The target is a DUF2384 domain-containing protein from Luteimonas salinisoli, or possibly one domain of it.

Target sequence: MAPQGSLAEAFREPGRPYLSPHRIGEALGLQIESLAERARVSRNTPAARPQNESLQHYLREVLRVLAAAEDAAGGDRTRAIFWFMNEPLPDFDYQTPDALVRAGKAQAIIDYIESIADGATTGRADRDPSRPGVAAPALDDP

Starting binder sequence: DAERRRRARRILRAWYRGEIDMEELYRLVREAMGGSGELIRALDAAREAYERGPEKSLPYLFRVMRIPSR

Co-folded model of the target and the binder:
Amino acid sequence: MAPQGSLAEAFREPGRPYLSPHRIGEALGLQIESLAERARVSRNTPAARPQNESLQHYLREVLRVLAAAEDAAGGDRTRAIFWFMNEPLPDFDYQTPDALVRAGKAQAIIDYIESIADGATTGRADRDPSRPGVAAPALDDP
Amino acid sequence: DAERRRRARRILRAWYRGEIDMEELYRLVREAMGGSGELIRALDAAREAYERGPEKSLPYLFRVMRIPSR
Repeated sequence: MAPQGSLAEAFREPGRPYLSPHRIGEALGLQIESLAERARVSRNTPAARPQNESLQHYLREVLRVLAAAEDAAGGDRTRAIFWFMNEPLPDFDYQTPDALVRAGKAQAIIDYIESIADGATTGRADRDPSRPGVAAPALDDP
Repeated sequence: DAERRRRARRILRAWYRGEIDMEELYRLVREAMGGSGELIRALDAAREAYERGPEKSLPYLFRVMRIPSR
């Protein structure tokens, strides 16, 4: 199946060359103020100056990670976004991908996703509970 | 309470990993929550939104996940 349009296009501000903080916030389930905090800009920046470079840099990093996660999830964007927001990663001290991007570590997550995707051709990825979109044993404790 | 929320989170993770489908997610979380009005309403909204597009369920599923445990 062809993708339903790239994540870049889905998150682009209509008629503008920059990413939409509102579209990305809606997809991630974040209030716009929470998005601003993640991007380390003022609470008013997404509304008043959505083209702000610090904000756009953060949004591009989110987009890069989500694109890698969607690809690893076999094109399942919904599960990739859910993984991004909610999956604690054991190899990263149980931080979520969301938390890691906030800490400036998007490339590390992308490298991680690509390493487990390479392992998928050998079947190894089926045993990794942190991989987006693959079956894994339940590992939760109370 | 916090234990029921932890169970719901495990079930949601099973869903994102592909272990259960959306119908099973709805049933299992509903059973685990024991009639909690807020979480049940969010889950019902997620089910309705999912029928219009899977990604449309995400704000409601995030609501279920964001209720603090303890």

Every structure and outcome here was computed, and none was measured in an experiment.

The first design put R10G/Y16M/M65I into the starting minibinder, which had no reliable placement on the target and so no known contacts. It came out behind in the prediction. Its position was uncertain too, leaving no contacts to explain the drop, and the starting sequence remained the baseline.

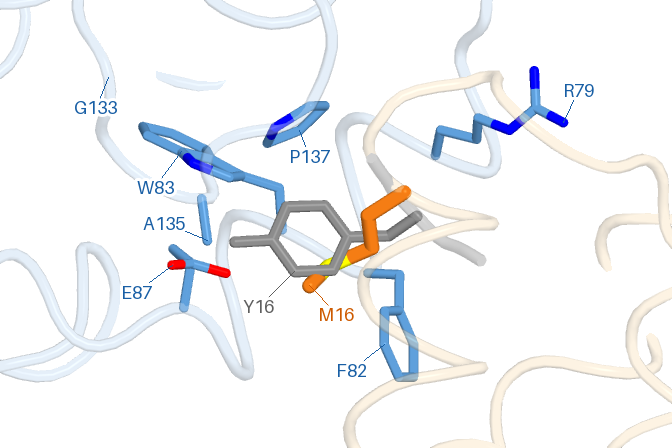
Y16M near the target's R79, F82, W83 and E87, with the old side chain gray, the new one orange and target residues blue. Here and below, any dashes link polar atoms that lie close in one sampled model; the text follows the consensus of the predictions, so the two can differ.

Next came L12F/E19Q/F62H, in the binder's first helix, the following loop and the fourth helix, again with no known contacts to lose. Predicted affinity rose sharply, and this became the baseline. The binder now had a defined position, with F12 against the target's F82 and Q19 grazing its D140. Binder H62 lay against the target's L28, G29 and F82 and hydrogen bonded to the backbone of A27 and G29. Histidine offers both a flat ring and polar nitrogens, which may suit that spot, though the mutations were not tested separately.

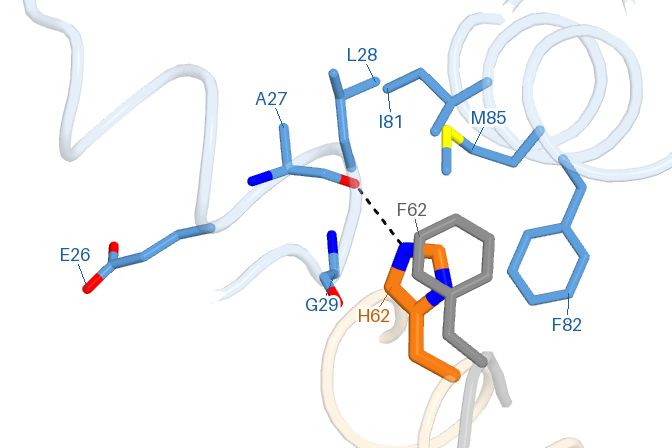
F62H beside the target's A27, L28, G29 and F82.

D21Q/L61N/H62Y replaced that histidine, along with a leucine resting on the target's F82 and an aspartate brushing its R79. The modelled interaction got much weaker, and the binder lost its defined position. Asparagine is a poor partner for an aromatic ring, and tyrosine may be too long to reproduce histidine's hydrogen bonds.

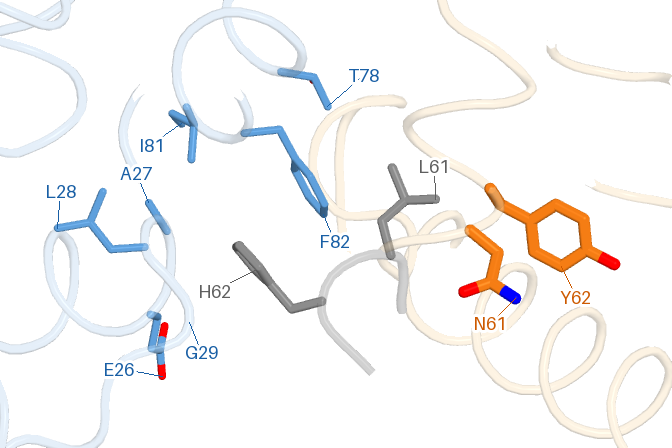
H62Y and L61N overlaid on the baseline pose, near the target's A27, G29 and F82.

In Y16W/E55L/L58V, the outgoing tyrosine had touched the target's R79, F82, W83 and N86 and hydrogen bonded to E87. Binder L58 had sat against the target's T78, I81 and F82, while E55 only skimmed T78. Predicted affinity was far lower, with no dependable placement. Tryptophan lacks tyrosine's hydroxyl and valine has less reach than leucine, so either could have spoiled the fit.

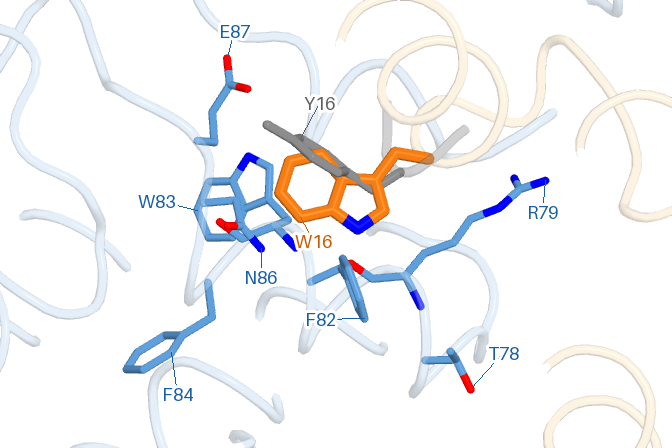
Y16W overlaid on the baseline pose, near the target's F82, W83 and E87.

F12D/W15M/L61F changed binder residues that all touched the target's F82. The tryptophan also contacted the target's T78 and R79, and its backbone hydrogen bonded to R79. The combination was predicted to be very harmful, and the binder could no longer be placed reliably. Removing aromatic rings and putting a charge beside a hydrophobic patch were plausible causes.

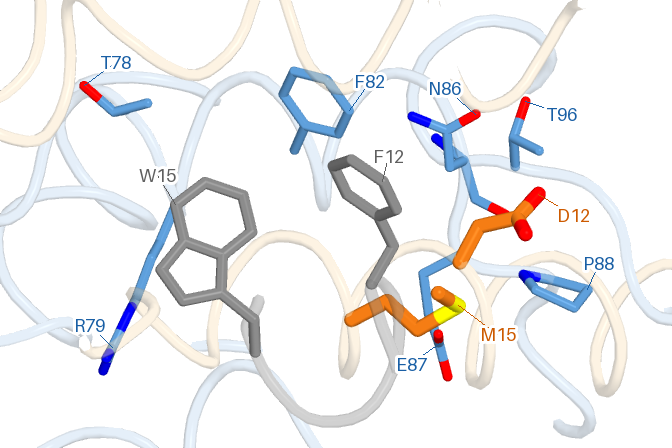
W15M and F12D overlaid on the baseline pose, near the target's T78, R79 and F82.

W15D/L58I/H62L altered the binder's tryptophan and leucine beside the target's T78 and F82, plus the histidine bonded to the target's backbone. This design came out far behind in the prediction, without a settled position. Aspartate cannot supply tryptophan's broad surface, and a leucine side chain cannot hydrogen bond, so both helices probably lost some hold.

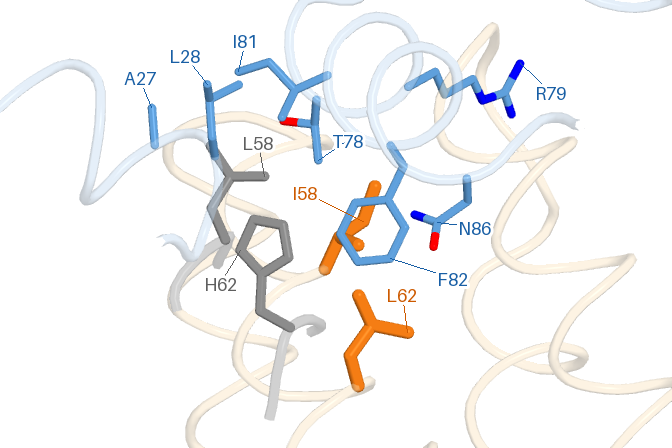
H62L and L58I overlaid on the baseline pose, near the target's A27, L28, I81 and F82.

With Y16L/G18D/L58G, the binder gave up the tyrosine bonded to the target's E87, the leucine against its I81 and F82, and a loop glycine lightly touching its R79, V134 and A136. Predicted affinity fell steeply, and no clear arrangement emerged. Glycine at 58 likely left a gap and loosened the fourth helix, on top of the loss of the tyrosine.

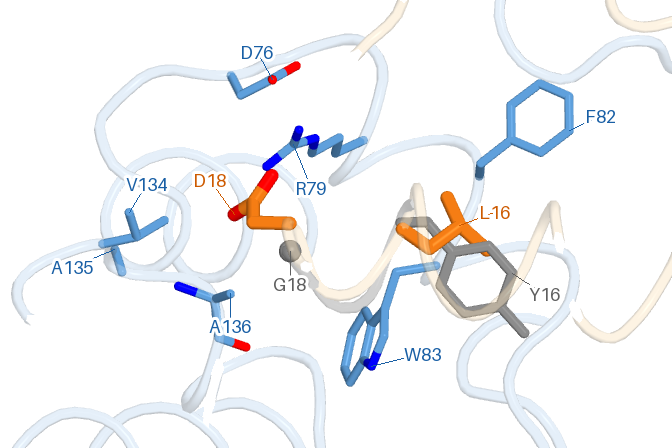
Y16L and G18D overlaid on the baseline pose, near the target's R79, F82 and V134.

E55R/L61F/H62M stayed within the binder's fourth helix, where the old residues had grazed the target's T78, leaned on its F82 and bonded to its backbone, respectively. The modelled interaction was much weaker and its geometry uncertain. Methionine is a poor substitute for histidine's hydrogen bonding, and the new arginine may have been repelled by the target's R77 and R79.

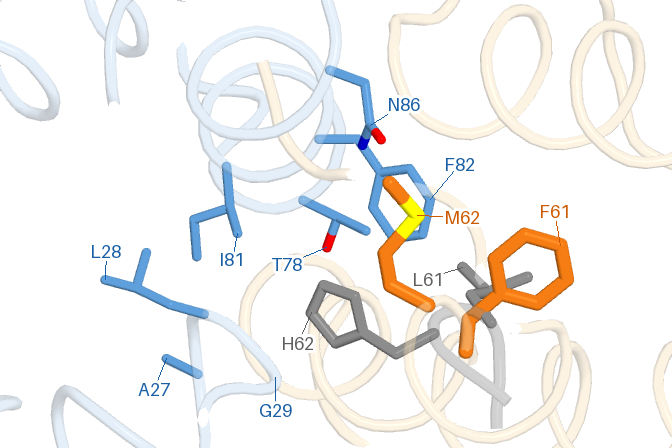
H62M and L61F overlaid on the baseline pose, near the target's A27, G29 and F82.

Q19M/D21E/E55P involved binder residues with only glancing contacts, to the target's D140, R79 and T78 in that order. Predicted affinity dropped a long way, and the binder had no trustworthy placement. Such light contacts do not explain the loss, though proline may have disturbed the fourth helix.

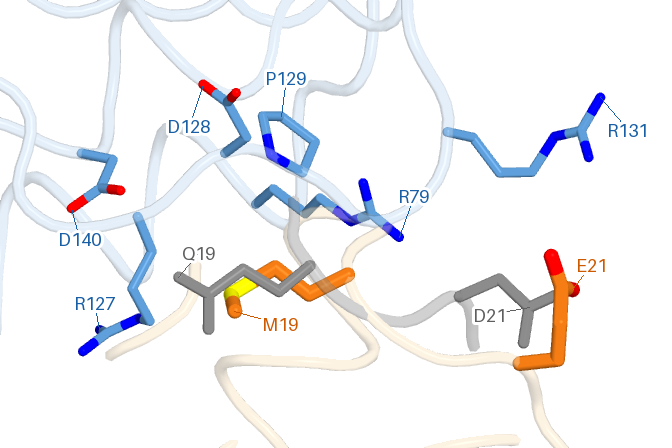
Q19M and D21E overlaid on the baseline pose, near the target's R79 and D140.

D21N/H62F/R66Q changed the aspartate near the target's R79, as well as the histidine and an arginine that both hydrogen bonded to the backbone of the target's G29. The design landed well behind in the prediction. The binder kept a defined position, with N21 still brushing the target's R79 and F62 still against its L28, G29 and F82. However, F62 made no hydrogen bonds and Q66 had no lasting contact, suggesting that a ring alone is not enough beside this stretch of backbone.

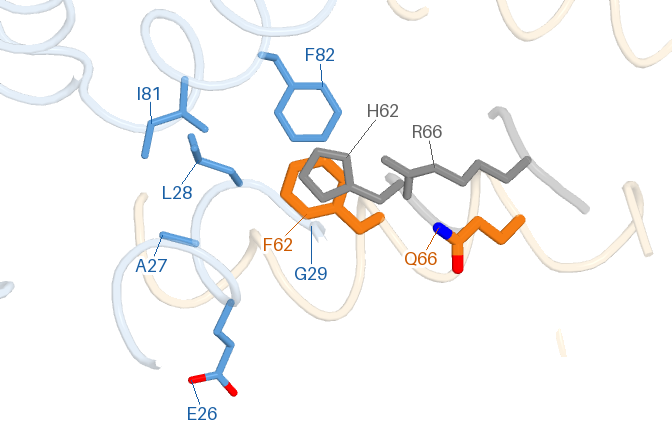
H62F and R66Q near the target's A27, L28, G29 and F82.

R17Y/G18D/E55Y replaced an arginine that formed a salt bridge with the target's E87, plus the glycine and glutamate that lightly touched its R79 and T78, respectively. These mutations were predicted to be strongly harmful, leaving the binder's position unresolved. Trading a positive charge for a nearby negative one probably made this end of the first helix a worse match for the target's E87.

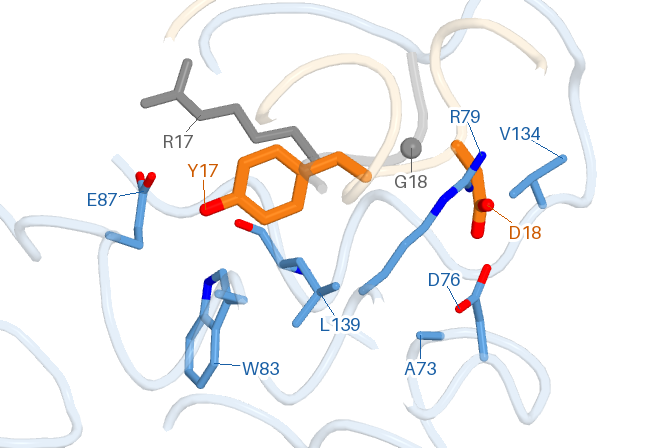
R17Y and G18D overlaid on the baseline pose, near the target's R79, E87 and V134.

In D21N/L61N/M65F, the leucine and methionine had both rested on the target's F82, the methionine also reached its N86, and the aspartate skimmed its R79. Predicted affinity was much lower, and the placement became unreliable. A polar residue at 61 and a rigid ring at 65 may have disrupted the hydrophobic cover over the target's F82.

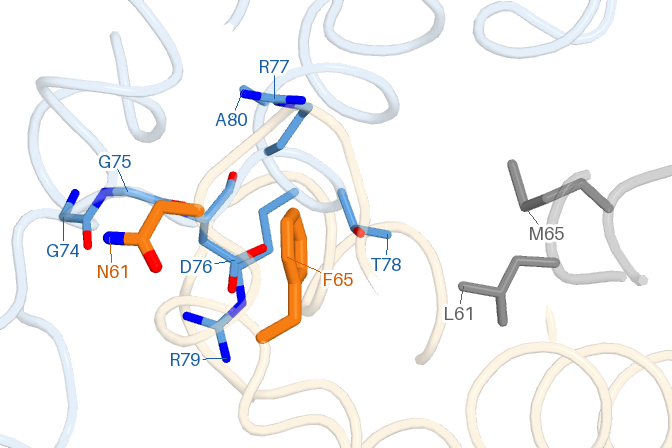
M65F and L61N overlaid on the baseline pose, with the target's R77, T78 and R79 drawn.

Y16A/R17H/L61Q removed the tyrosine and arginine that held the target's E87, along with the leucine on its F82. The modelled interaction weakened greatly, with no convincing position for the binder. Alanine is tiny, histidine is usually uncharged and glutamine is polar, so the hydrogen bond, salt bridge and hydrophobic contact were probably all compromised.

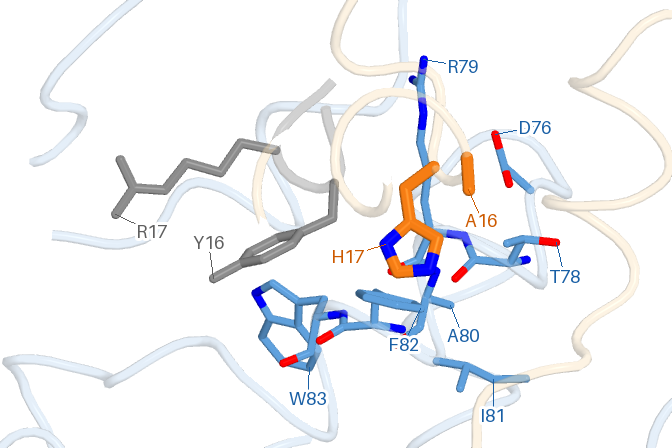
Y16A and R17H overlaid on the baseline pose, near the target's R79, F82 and W83.

R13Q/Y16L/D21E changed the same tyrosine, an arginine grazing the target's E87 and P88, and the aspartate near its R79. Predicted affinity fell heavily. The binder shifted and made new contacts: Q13 hydrogen bonded to the target's E87, E21 formed a salt bridge with its R79, and H62 reached its M85 and N86. But L16 touched only the target's R79 and F82. Binder R17 also lost its salt bridge, P54 its backbone hydrogen bond to the target's T78, and H62 its bond to the target's G29. The gains apparently could not make up for those losses.

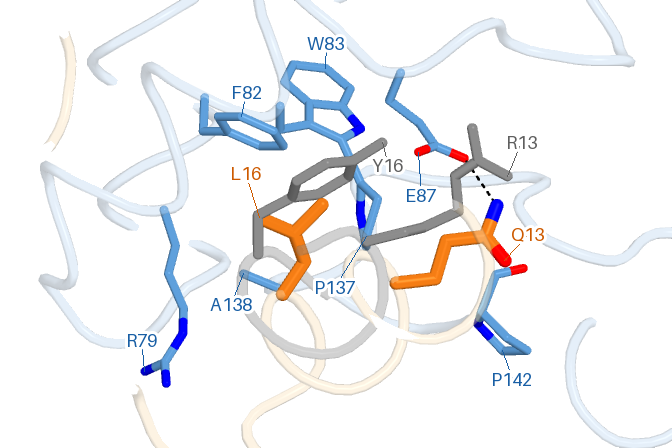
Y16L and R13Q near the target's R79, F82, W83 and E87.

F12Y/P54I/L61V altered the phenylalanine and leucine against the target's F82, and the proline whose backbone bonded to its T78. The design finished far behind in the prediction and could not be positioned with confidence. An added hydroxyl or a shorter side chain may have fitted the target's F82 poorly, and losing the proline may have reshaped the start of the fourth helix.

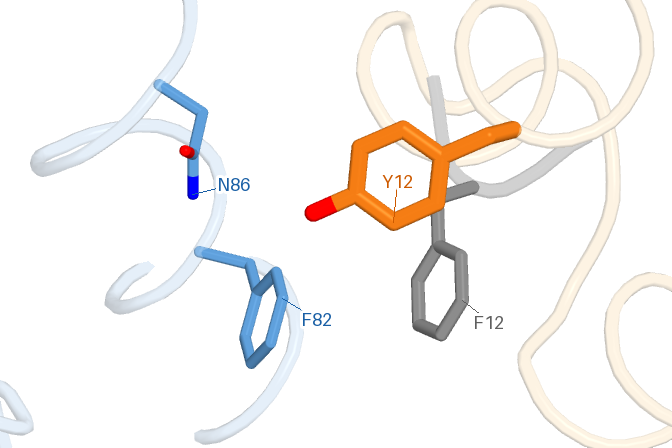
F12Y overlaid on the baseline pose, near the target's F82 and N86.

Q19E/V29I/H62F combined changes to the glutamine brushing the target's D140, a second-helix valine with no consistent target contact, and the histidine bonded to the target's A27 and G29. Predicted affinity was far lower, and the placement was again unclear. This reversed two of the baseline's three mutations, suggesting that L12F was not sufficient by itself, although V29I may have contributed.

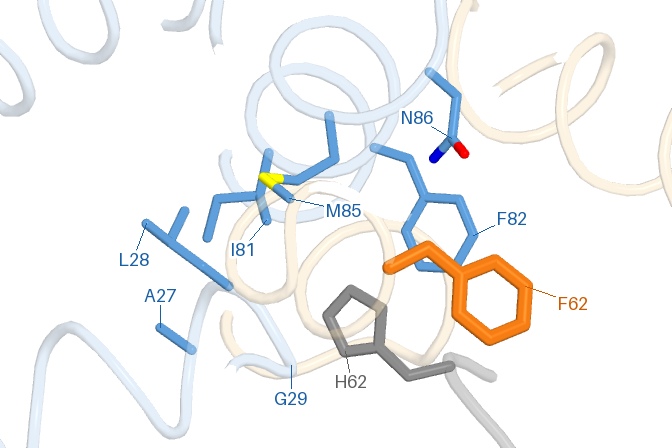
H62F overlaid on the baseline pose, near the target's A27, L28, G29 and F82.

E55V/P68L/S69N changed the glutamate skimming the target's T78 and two residues near the binder's C-terminus that made no regular contact. The modelled interaction got much stronger, and this became the baseline. Binder V55 lay against the target's R77 and made a backbone hydrogen bond to its T78, while L58 lost contact with the target's F82. L68 and N69 still had no persistent target contact. A compact valine may nestle against the hydrocarbon part of the target's arginine, but the other mutations could have helped indirectly, perhaps by steadying the helix.

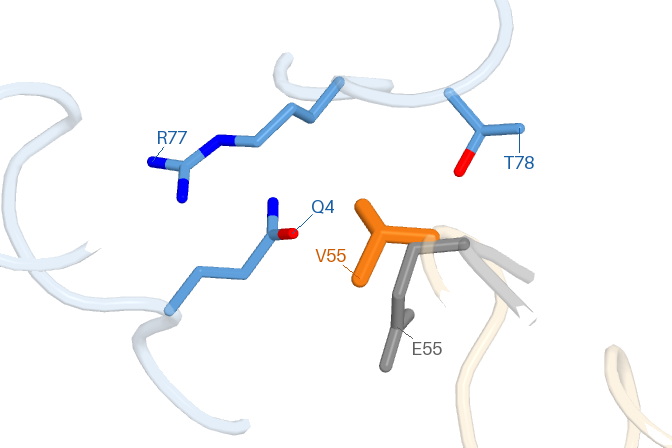
E55V beside the target's R77 and T78.

That design was the best overall. It carried L12F/E19Q/F62H/E55V/P68L/S69N, with a confidently modelled interface and much higher predicted affinity than the start.

Final binder sequence: DAERRRRARRIFRAWYRGQIDMEELYRLVREAMGGSGELIRALDAAREAYERGPVKSLPYLHRVMRILNR

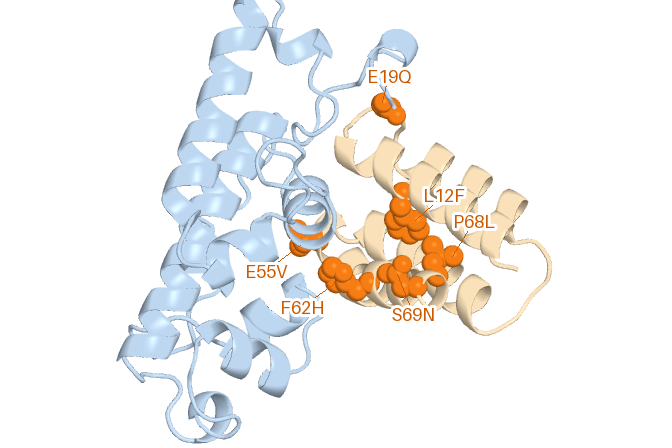
The final complex, with the target pale blue, the binder pale orange and side chains that differ from the start shown as orange spheres.

For this target, the predictions favored surrounding its F82 with aromatic and hydrophobic side chains, supplied by binder F12, W15, Y16, L61 and M65. Binder L58 extended that surface to the target's A27, T78 and I81. At the start of the fourth helix, binder P54 and V55 made backbone hydrogen bonds to the target's T78, with the small valine resting on its R77.

Around that core, the predictions favored specific polar partners. Binder H62 combined ring contact with hydrogen bonds to the backbone of the target's A27 and L28 in the final model. The target's E87 took a hydrogen bond from binder Y16 and a salt bridge from R17. The backbones of those binder residues also paired with the target's loop at G133 to A135, while binder Q19 bonded to the backbone of A136.

The predictions argued against shrinking or adding polarity to the hydrophobic core, adding bulk at binder positions 61 or 65, and replacing binder Y16, R17 or H62. Since every design changed several residues together, these preferences remain inferences from combinations.